The target is a bacterial HTH arsR-type domain-containing protein.

Target sequence: MKEIIAIAKALSDENRVKALVLLCNREICVCQIVEFLKLAPSTVSKHMSILKAAGLVESRKDERWMYYRLAHKEVTPAVSDILNWLTSHLGKENGKGVCCGIPIPKSILEMKCPKKKS

Starting binder sequence: NMTLSFAKKILKSPMKSPSPSENLALIVYYTMIEFLKQGKAKTKEEKKEAKEIIKEAKKLLKKIKANQ

Modelled complex:
Amino acid sequence: MKEIIAIAKALSDENRVKALVLLCNREICVCQIVEFLKLAPSTVSKHMSILKAAGLVESRKDERWMYYRLAHKEVTPAVSDILNWLTSHLGKENGKGVCCGIPIPKSILEMKCPKKKS
Amino acid sequence: NMTLSFAKKILKSPMKSPSPSENLALIVYYTMIEFLKQGKAKTKEEKKEAKEIIKEAKKLLKKIKANQ
Repeated sequence: MKEIIAIAKALSDENRVKALVLLCNREICVCQIVEFLKLAPSTVSKHMSILKAAGLVESRKDERWMYYRLAHKEVTPAVSDILNWLTSHLGKENGKGVCCGIPIPKSILEMKCPKKKS
Repeated sequence: NMTLSFAKKILKSPMKSPSPSENLALIVYYTMIEFLKQGKAKTKEEKKEAKEIIKEAKKLLKKIKANQ
């Protein structure tokens, strides 16, 4: 029950839902998420922290940049159910460059956070 | 609103298995409660829609329990 409540709290904000759908079938840099949502970077970081705390996303840091993907390690049945549902019903459009009924600009899909320091 | 949209779609999805539907119904139920508690409903229409989704999720959960 605590797990269901954490998932529910994470999903009660539409921008967090949009971020989850954007992550279906791909790993996304935080800068791409910022550009897609059109929110302040600190706001996006807070949203992603909430999603991670609920067990819905995983992160890795490459140099100074955070990369996110849907959780797939040690997921519970509840997390698995909601993520599989999202991928199957909302994430299918991602292969066509559409998220949440909105075309994803190719500039965002091709966007990369700064390269590693040399 | 994507939270309202996904919650409504989950409840409309064909029910193939009671177990996965129970977790999804619980998630929808509590998501709509949190959506209302946090003042995320911006209009009377959104507030009404969230309350209707809560009722539908509760009805579905009662049906699932009755079949267990």

Every structure and binding outcome here comes from computation, not experiment.

## Mutant 1

In the starting binder, K9 rests on target W85, while N23 touches target A78 and hydrogen-bonds to D81. Is predicted binding weaker or stronger with K9W+N23V?

Result: Much weaker. The model finds no reliable bound arrangement. Valine cannot make asparagine's hydrogen bond, and tryptophan may crowd target W85, but either edit could be responsible. The starting binder remains the current lead.

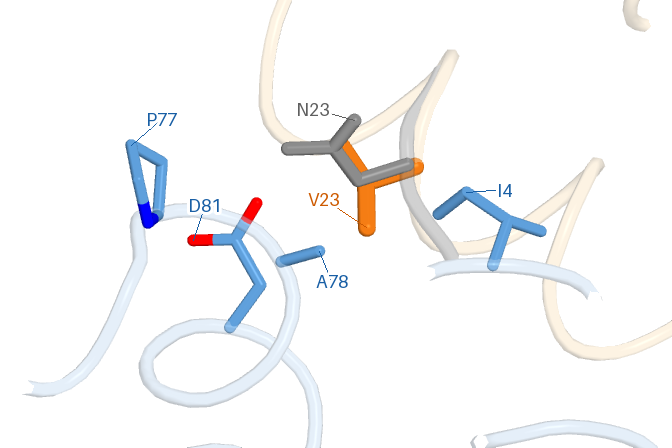
N23V overlaid on the starting pose, with the old side chain gray, the new one orange, and target I4, P77, A78 and D81 blue. Only one of the repeated predictions is pictured each time, with dashes for its possible hydrogen bonds; the text follows the consensus of the predictions, so the two can differ.

## Mutant 2

In the binder's second helix, P20 has no consistent target contact, and E34 lies against target K9. In the model, does P20L+E34T tighten or loosen the complex?

Result: It tightens the complex, and both edits enter the current lead. L20 reaches target D81, and T34 touches target K9 and S12. Binder L26 also meets target M1, and binder T31 hydrogen-bonds to the backbone of target A8. Removing proline and shortening residue 34 may let the helix settle closer, though their contributions cannot be separated.

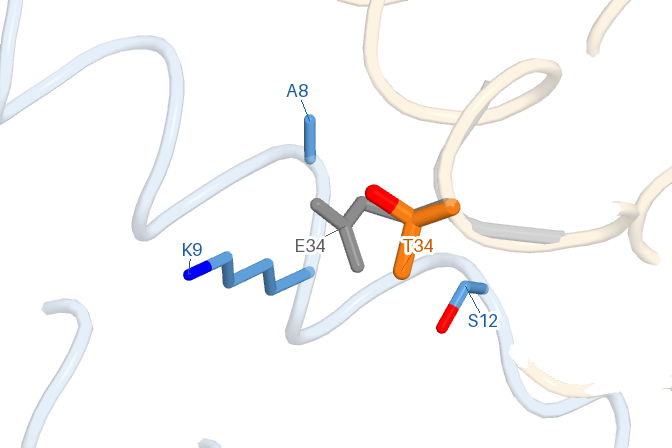
E34T beside target A8, K9 and S12.

## Mutant 3

Binder N1 touches target E14. In the first helix, T3 contacts target S12 and hydrogen-bonds to the backbone of L11 and E14. State whether N1K+T3Y is favourable or unfavourable for predicted binding.

Result: Unfavourable, so the current lead stands. K1 finds no steady partner. Y3 spreads over target L11, S12, E14 and V17 but keeps only the hydrogen bond to L11. Binder M2 loses its hold on target E14 and V17, and binder K40 approaches the like-charged target R16. The ring may be too bulky for this end of the helix to sit closely.

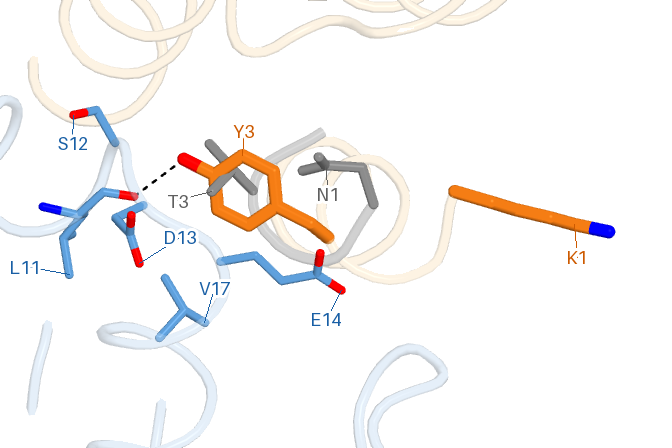
N1K+T3Y near target L11, S12, D13, E14 and V17.

## Mutant 4

N1Y+T3L again replaces the asparagine on target E14 and the threonine bonded to the target backbone. Is this binder predicted to be weaker or stronger?

Result: Much weaker, and neither edit is kept. Y1 only grazes target E14, while L3 touches target S12 without either hydrogen bond. Binder M2 loses its backbone bond to target E14 too. New contacts, including binder F6 on target W85, do not compensate. Threonine's small, hydroxyl-bearing side chain probably suits the exposed target backbone better than leucine does.

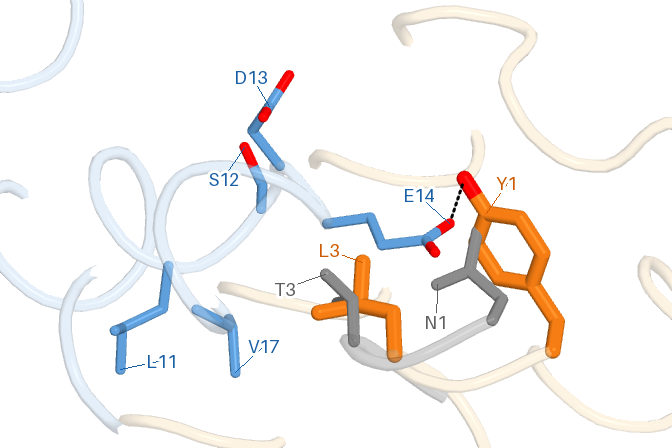
N1Y+T3L near target L11, S12, D13, E14 and V17.

## Mutant 5

Binder T34 touches target K9 and S12, and loop residue K40 forms a salt bridge with target D13. Does T34H+K40Y tighten or loosen the modelled complex?

Result: Neither; it is about unchanged, and the current lead stays. H34 keeps the same partners, Y40 lies against target S12 and D13, and binder T3 gains a hydrogen bond to the backbone of target S12. These gains may offset the lost salt bridge.

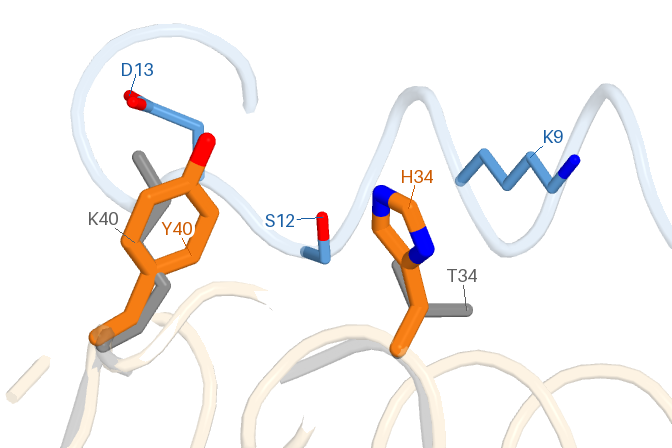
T34H+K40Y with target K9, S12 and D13.

## Mutant 6

Binder M2 nestles among target E14, V17, K18 and C100, with a backbone hydrogen bond to E14. Further along the first helix, I10 touches target W85. Is M2Y+I10T predicted to be favourable or unfavourable for binding?

Result: Unfavourable, so both edits are dropped. Y2 trades target C100 for I102 and loses the hydrogen bond. T10 still touches target W85, but binder F6 leaves target V17 and binder L26 leaves target M1. A rigid ring may fit less well than flexible methionine, and threonine offers the tryptophan less nonpolar surface.

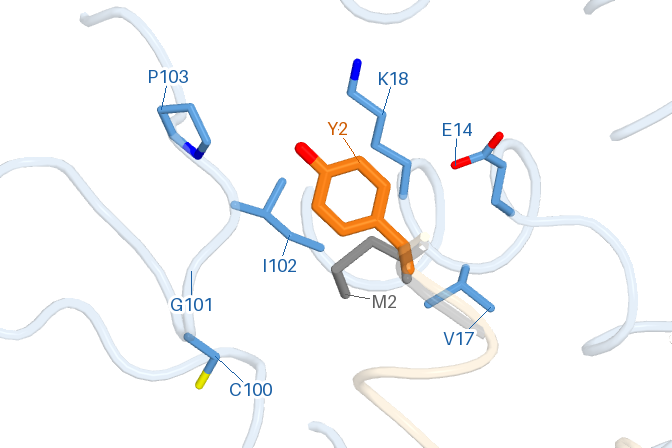
M2Y among target E14, V17, K18, C100, G101, I102 and P103.

## Mutant 7

Binder K9 lies on target W85, and binder L20 on target D81. Weaker or stronger, by prediction: the binder with K9A+L20A?

Result: Neither, and the current lead is retained. A9 still reaches target W85, while A20 only brushes D81. Binder M2, F6 and S13 gain contacts with target I102, W85 and H89, respectively. Neither long side chain appears essential, although these gains could mask a cost.

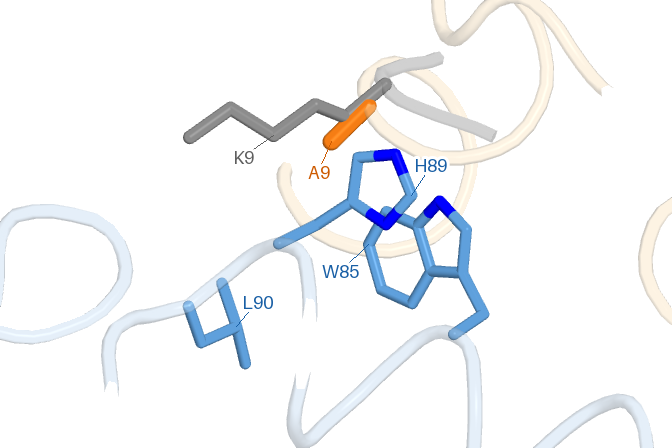
K9A near target W85, H89 and L90.

## Mutant 8

Binder S19 skims target D81, and loop residue K42 has no lasting target contact. In the model, does S19N+K42H tighten or loosen the complex?

Result: Neither; the modelled complex is much the same, and the edits are not kept. N19 still only skims target D81, and H42 finds no partner. Both positions probably lie too far toward the edge for these edits to matter.

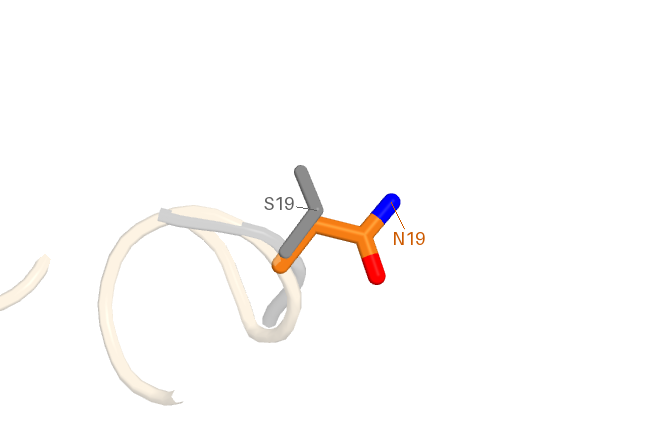
S19N, with no target residue close enough to be drawn.

## Mutant 9

Binder F6 sits against target L11 and V17, and binder Y30 against target M1 and I5. State whether the model finds F6K+Y30L favourable or unfavourable for binding.

Result: Strongly unfavourable. No dependable placement emerges, and the current lead stands. Putting lysine's charge against nonpolar residues is a likely cost, though losing the broad ring at position 30 may also contribute.

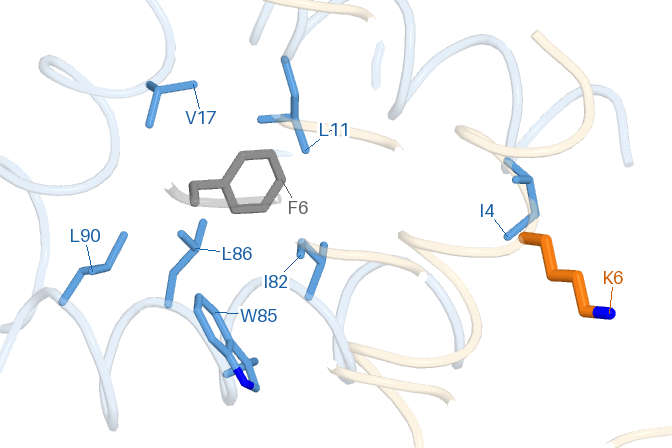
F6K overlaid on the current lead's pose, with target I4, L11, V17, I82, W85, L86 and L90.

## Mutant 10

Binder F6 contacts target L11 and V17, while Q38, in the second helix, hydrogen-bonds to target S12. Is predicted binding weaker or stronger with F6M+Q38E?

Result: Stronger, and this mutant becomes the current lead. M6 keeps target L11 and V17 and also reaches L86 and L90. E38 preserves the bond to target S12, and binder K40 now rests against its salt-bridge partner, target D13. Flexible methionine may follow this hydrophobic patch better than a flat ring, but the gain belongs to the pair of edits.

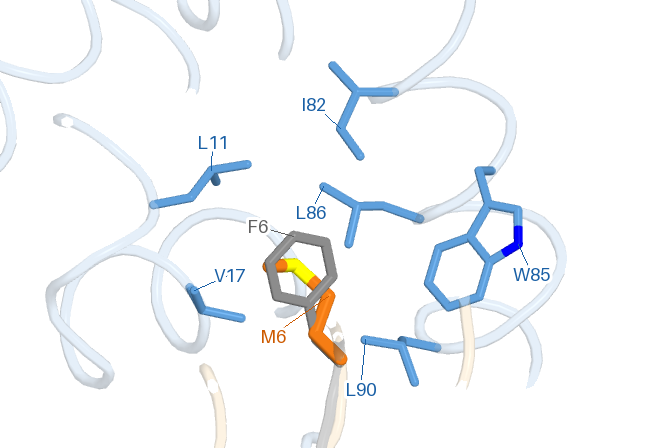
F6M among target L11, V17, I82, W85, L86 and L90.

## Mutant 11

Binder M2 contacts target E14, V17, K18 and C100, while binder N23 touches target A78 and hydrogen-bonds to D81. Does M2G+N23M tighten or loosen the computed complex?

Result: It loosens the complex greatly and is discarded. G2 hardly reaches target E14, and M23 exchanges the hydrogen bond for contacts with target I4, I7, A78 and I82. The binder shifts, and its T3 loses the bond to the backbone of target L11. Glycine probably removes an anchor, while the longer residue 23 may push the binder into a different seat.

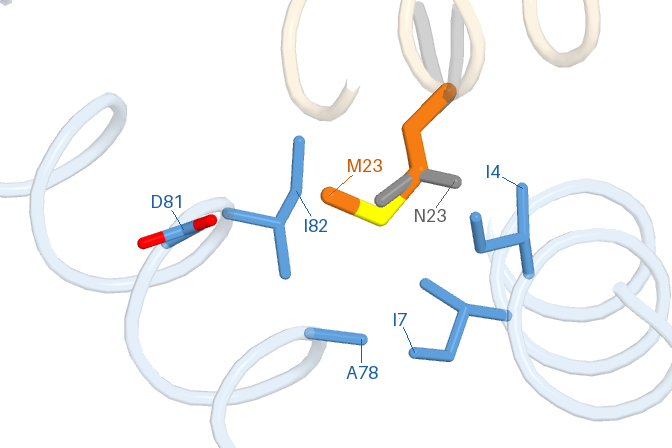
N23M with target I4, I7, A78, D81 and I82, the earlier binder overlaid on the mutant's pose.

## Mutant 12

Binder I10 touches target W85, and binder L20 touches target D81. Is I10F+L20F expected to be favourable or unfavourable for binding?

Result: Unfavourable, leaving the current lead in place. Both rings contact target W85, and F20 retains D81. Binder K9 gains target L90, while binder K40 no longer nestles against target D13. These contacts do not clearly explain the decline, though crowding around the tryptophan is possible.

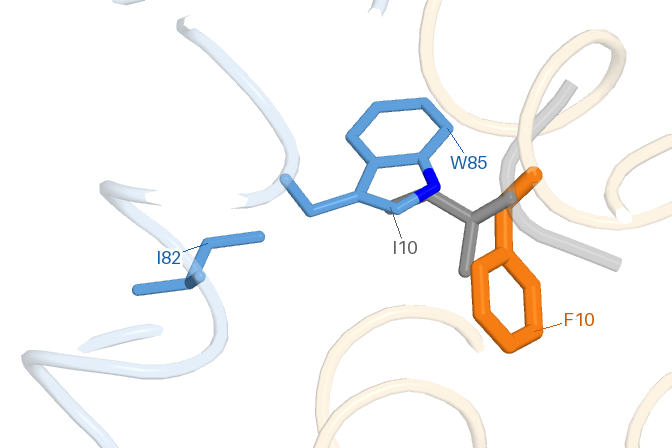
I10F beside target I82 and W85.

## Mutant 13

Binder N23 hydrogen-bonds to target D81, and one helical turn later I27 fits against target I4, I7 and I82. Weaker or stronger in the model: the binder with N23Q+I27T?

Result: Much weaker, with no trustworthy bound structure, so neither edit is kept. Threonine puts a smaller, polar group on a hydrophobic patch, and glutamine's extra length may misplace the amide. Either could unseat the second helix.

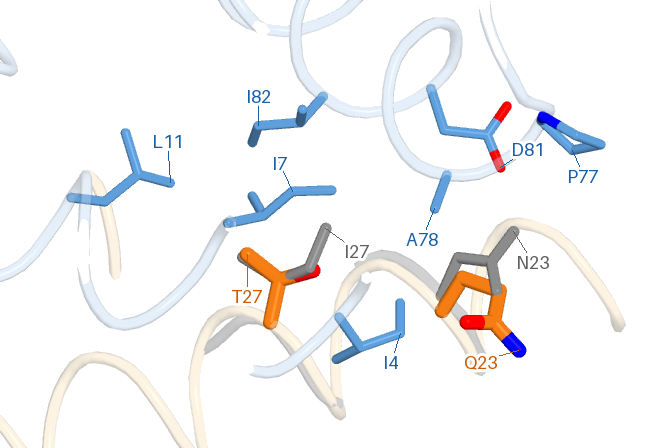
N23Q+I27T overlaid on the current lead's pose, with target I4, I7, L11, P77, A78, D81 and I82.

## Mutant 14

Binder I10 rests on target W85, and F35, within the second helix, on target S12. In the model, does I10K+F35P tighten or loosen the complex?

Result: It loosens the complex greatly, and the current lead stays. The mutant cannot be placed with confidence. Proline lacks the backbone NH that a helix uses and may distort it, while lysine may be a poorer partner for target W85 at this position.

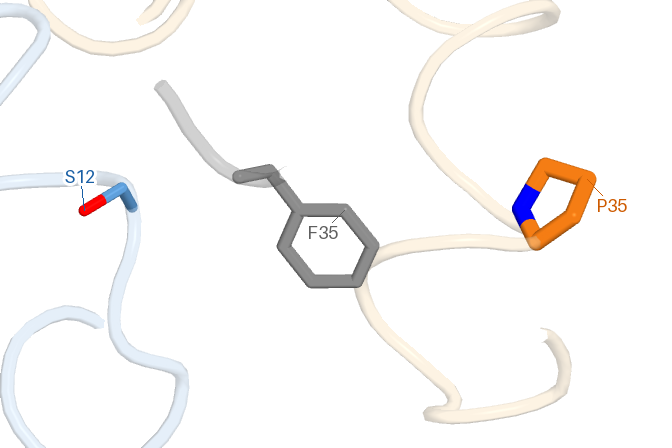
F35P overlaid on the current lead's pose, beside target S12.

## Mutant 15

Binder T3 hydrogen-bonds to the backbone of target L11 and E14, and binder M6 spans target L11, V17, L86 and L90. State whether T3R+M6F is favourable or unfavourable for predicted binding.

Result: Strongly unfavourable, and both edits are dropped. R3 bonds to the backbone of target S12 instead, F6 misses target L86, and binder M2 loses its backbone bond to target E14. Since earlier leads accommodate F6, arginine seems the likelier main cause, though it is not tested alone.

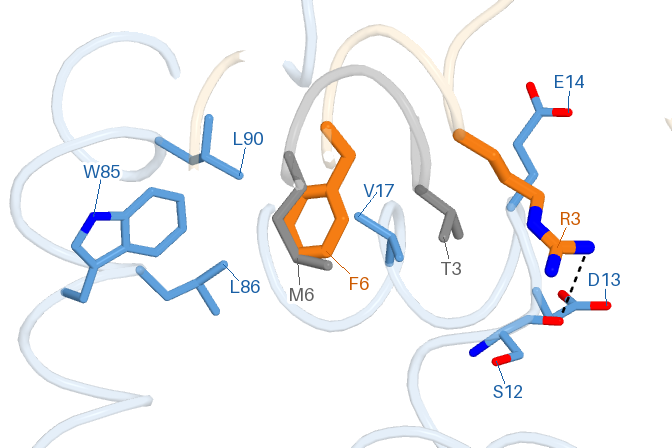
T3R+M6F with target S12, D13, E14, V17, W85, L86 and L90.

## Mutant 16

Binder M2 lies among target E14, V17, K18 and C100, and binder I27 against target I4, I7 and I82. Is the binder with M2R+I27M predicted to be weaker or stronger?

Result: Much weaker, so the current lead stands. R2 loses target E14 and C100 while gaining I102, and M27 swaps target I4 for A78. The binder moves, its M6 leaving target L86 and L90 and its Y30 leaving target M1. Arginine's charge beside target K18, or the altered shape at position 27, may disturb both helices.

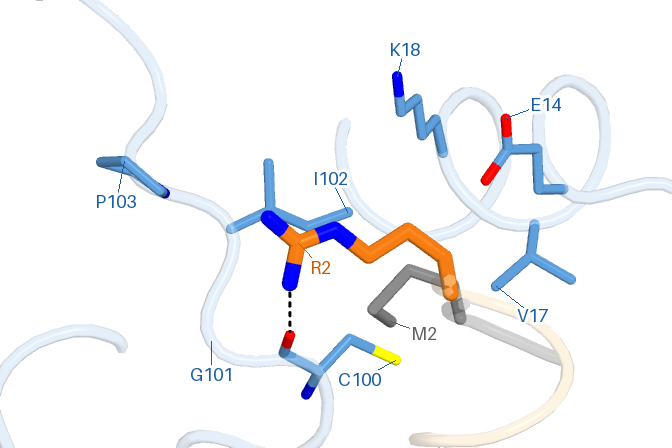
M2R among target E14, V17, K18, C100, G101, I102 and P103.

## The final design

The best design is mutant 10, which carries P20L+E34T+F6M+Q38E and is predicted to bind far better than the starting binder.

Final sequence: NMTLSMAKKILKSPMKSPSLSENLALIVYYTMITFLKEGKAKTKEEKKEAKEIIKEAKKLLKKIKANQ

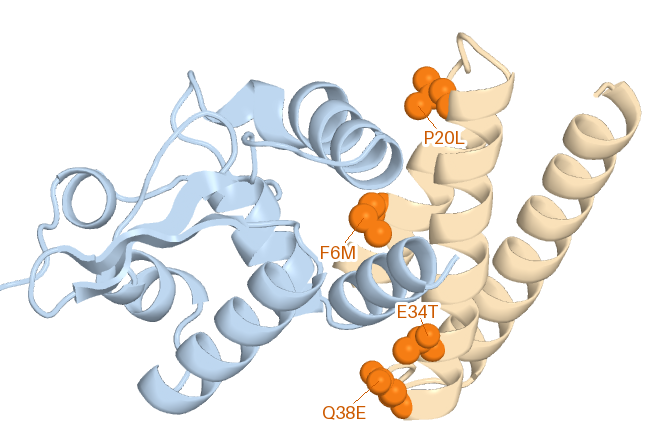
The final complex, with the target pale blue, the binder pale orange and side chains that differ from the start as orange spheres.

The predictions favour two helices presenting well-fitted nonpolar side chains, although paired edits make each position's role an inference. On the binder's first helix, they favour flexible methionines: M2 against target V17, K18 and C100, and M6 across target L11, V17, L86 and L90. Aliphatic I10 covers target W85. On the second, branched I27 fits target I4, I7 and I82, flanked by binder L24 on target I82 and W85 and binder Y30 on target M1 and I5.

Short polar side chains appear to position these helices, with binder T3 bonding to the backbone of target L11 and E14, and binder N23 to target D81. Binder T34 and E38 gather around target S12. Binder positions 9, 19, 20, 34, 40 and 42 tolerate at least some change.

The predictions argue against bulk at binder position 3, charge at 6, polarity at 27, proline in the body of the second helix, and replacing M2, I10 or N23. Larger side chains often touch more of this target, but that brings no predicted benefit when the positioning hydrogen bonds are lost.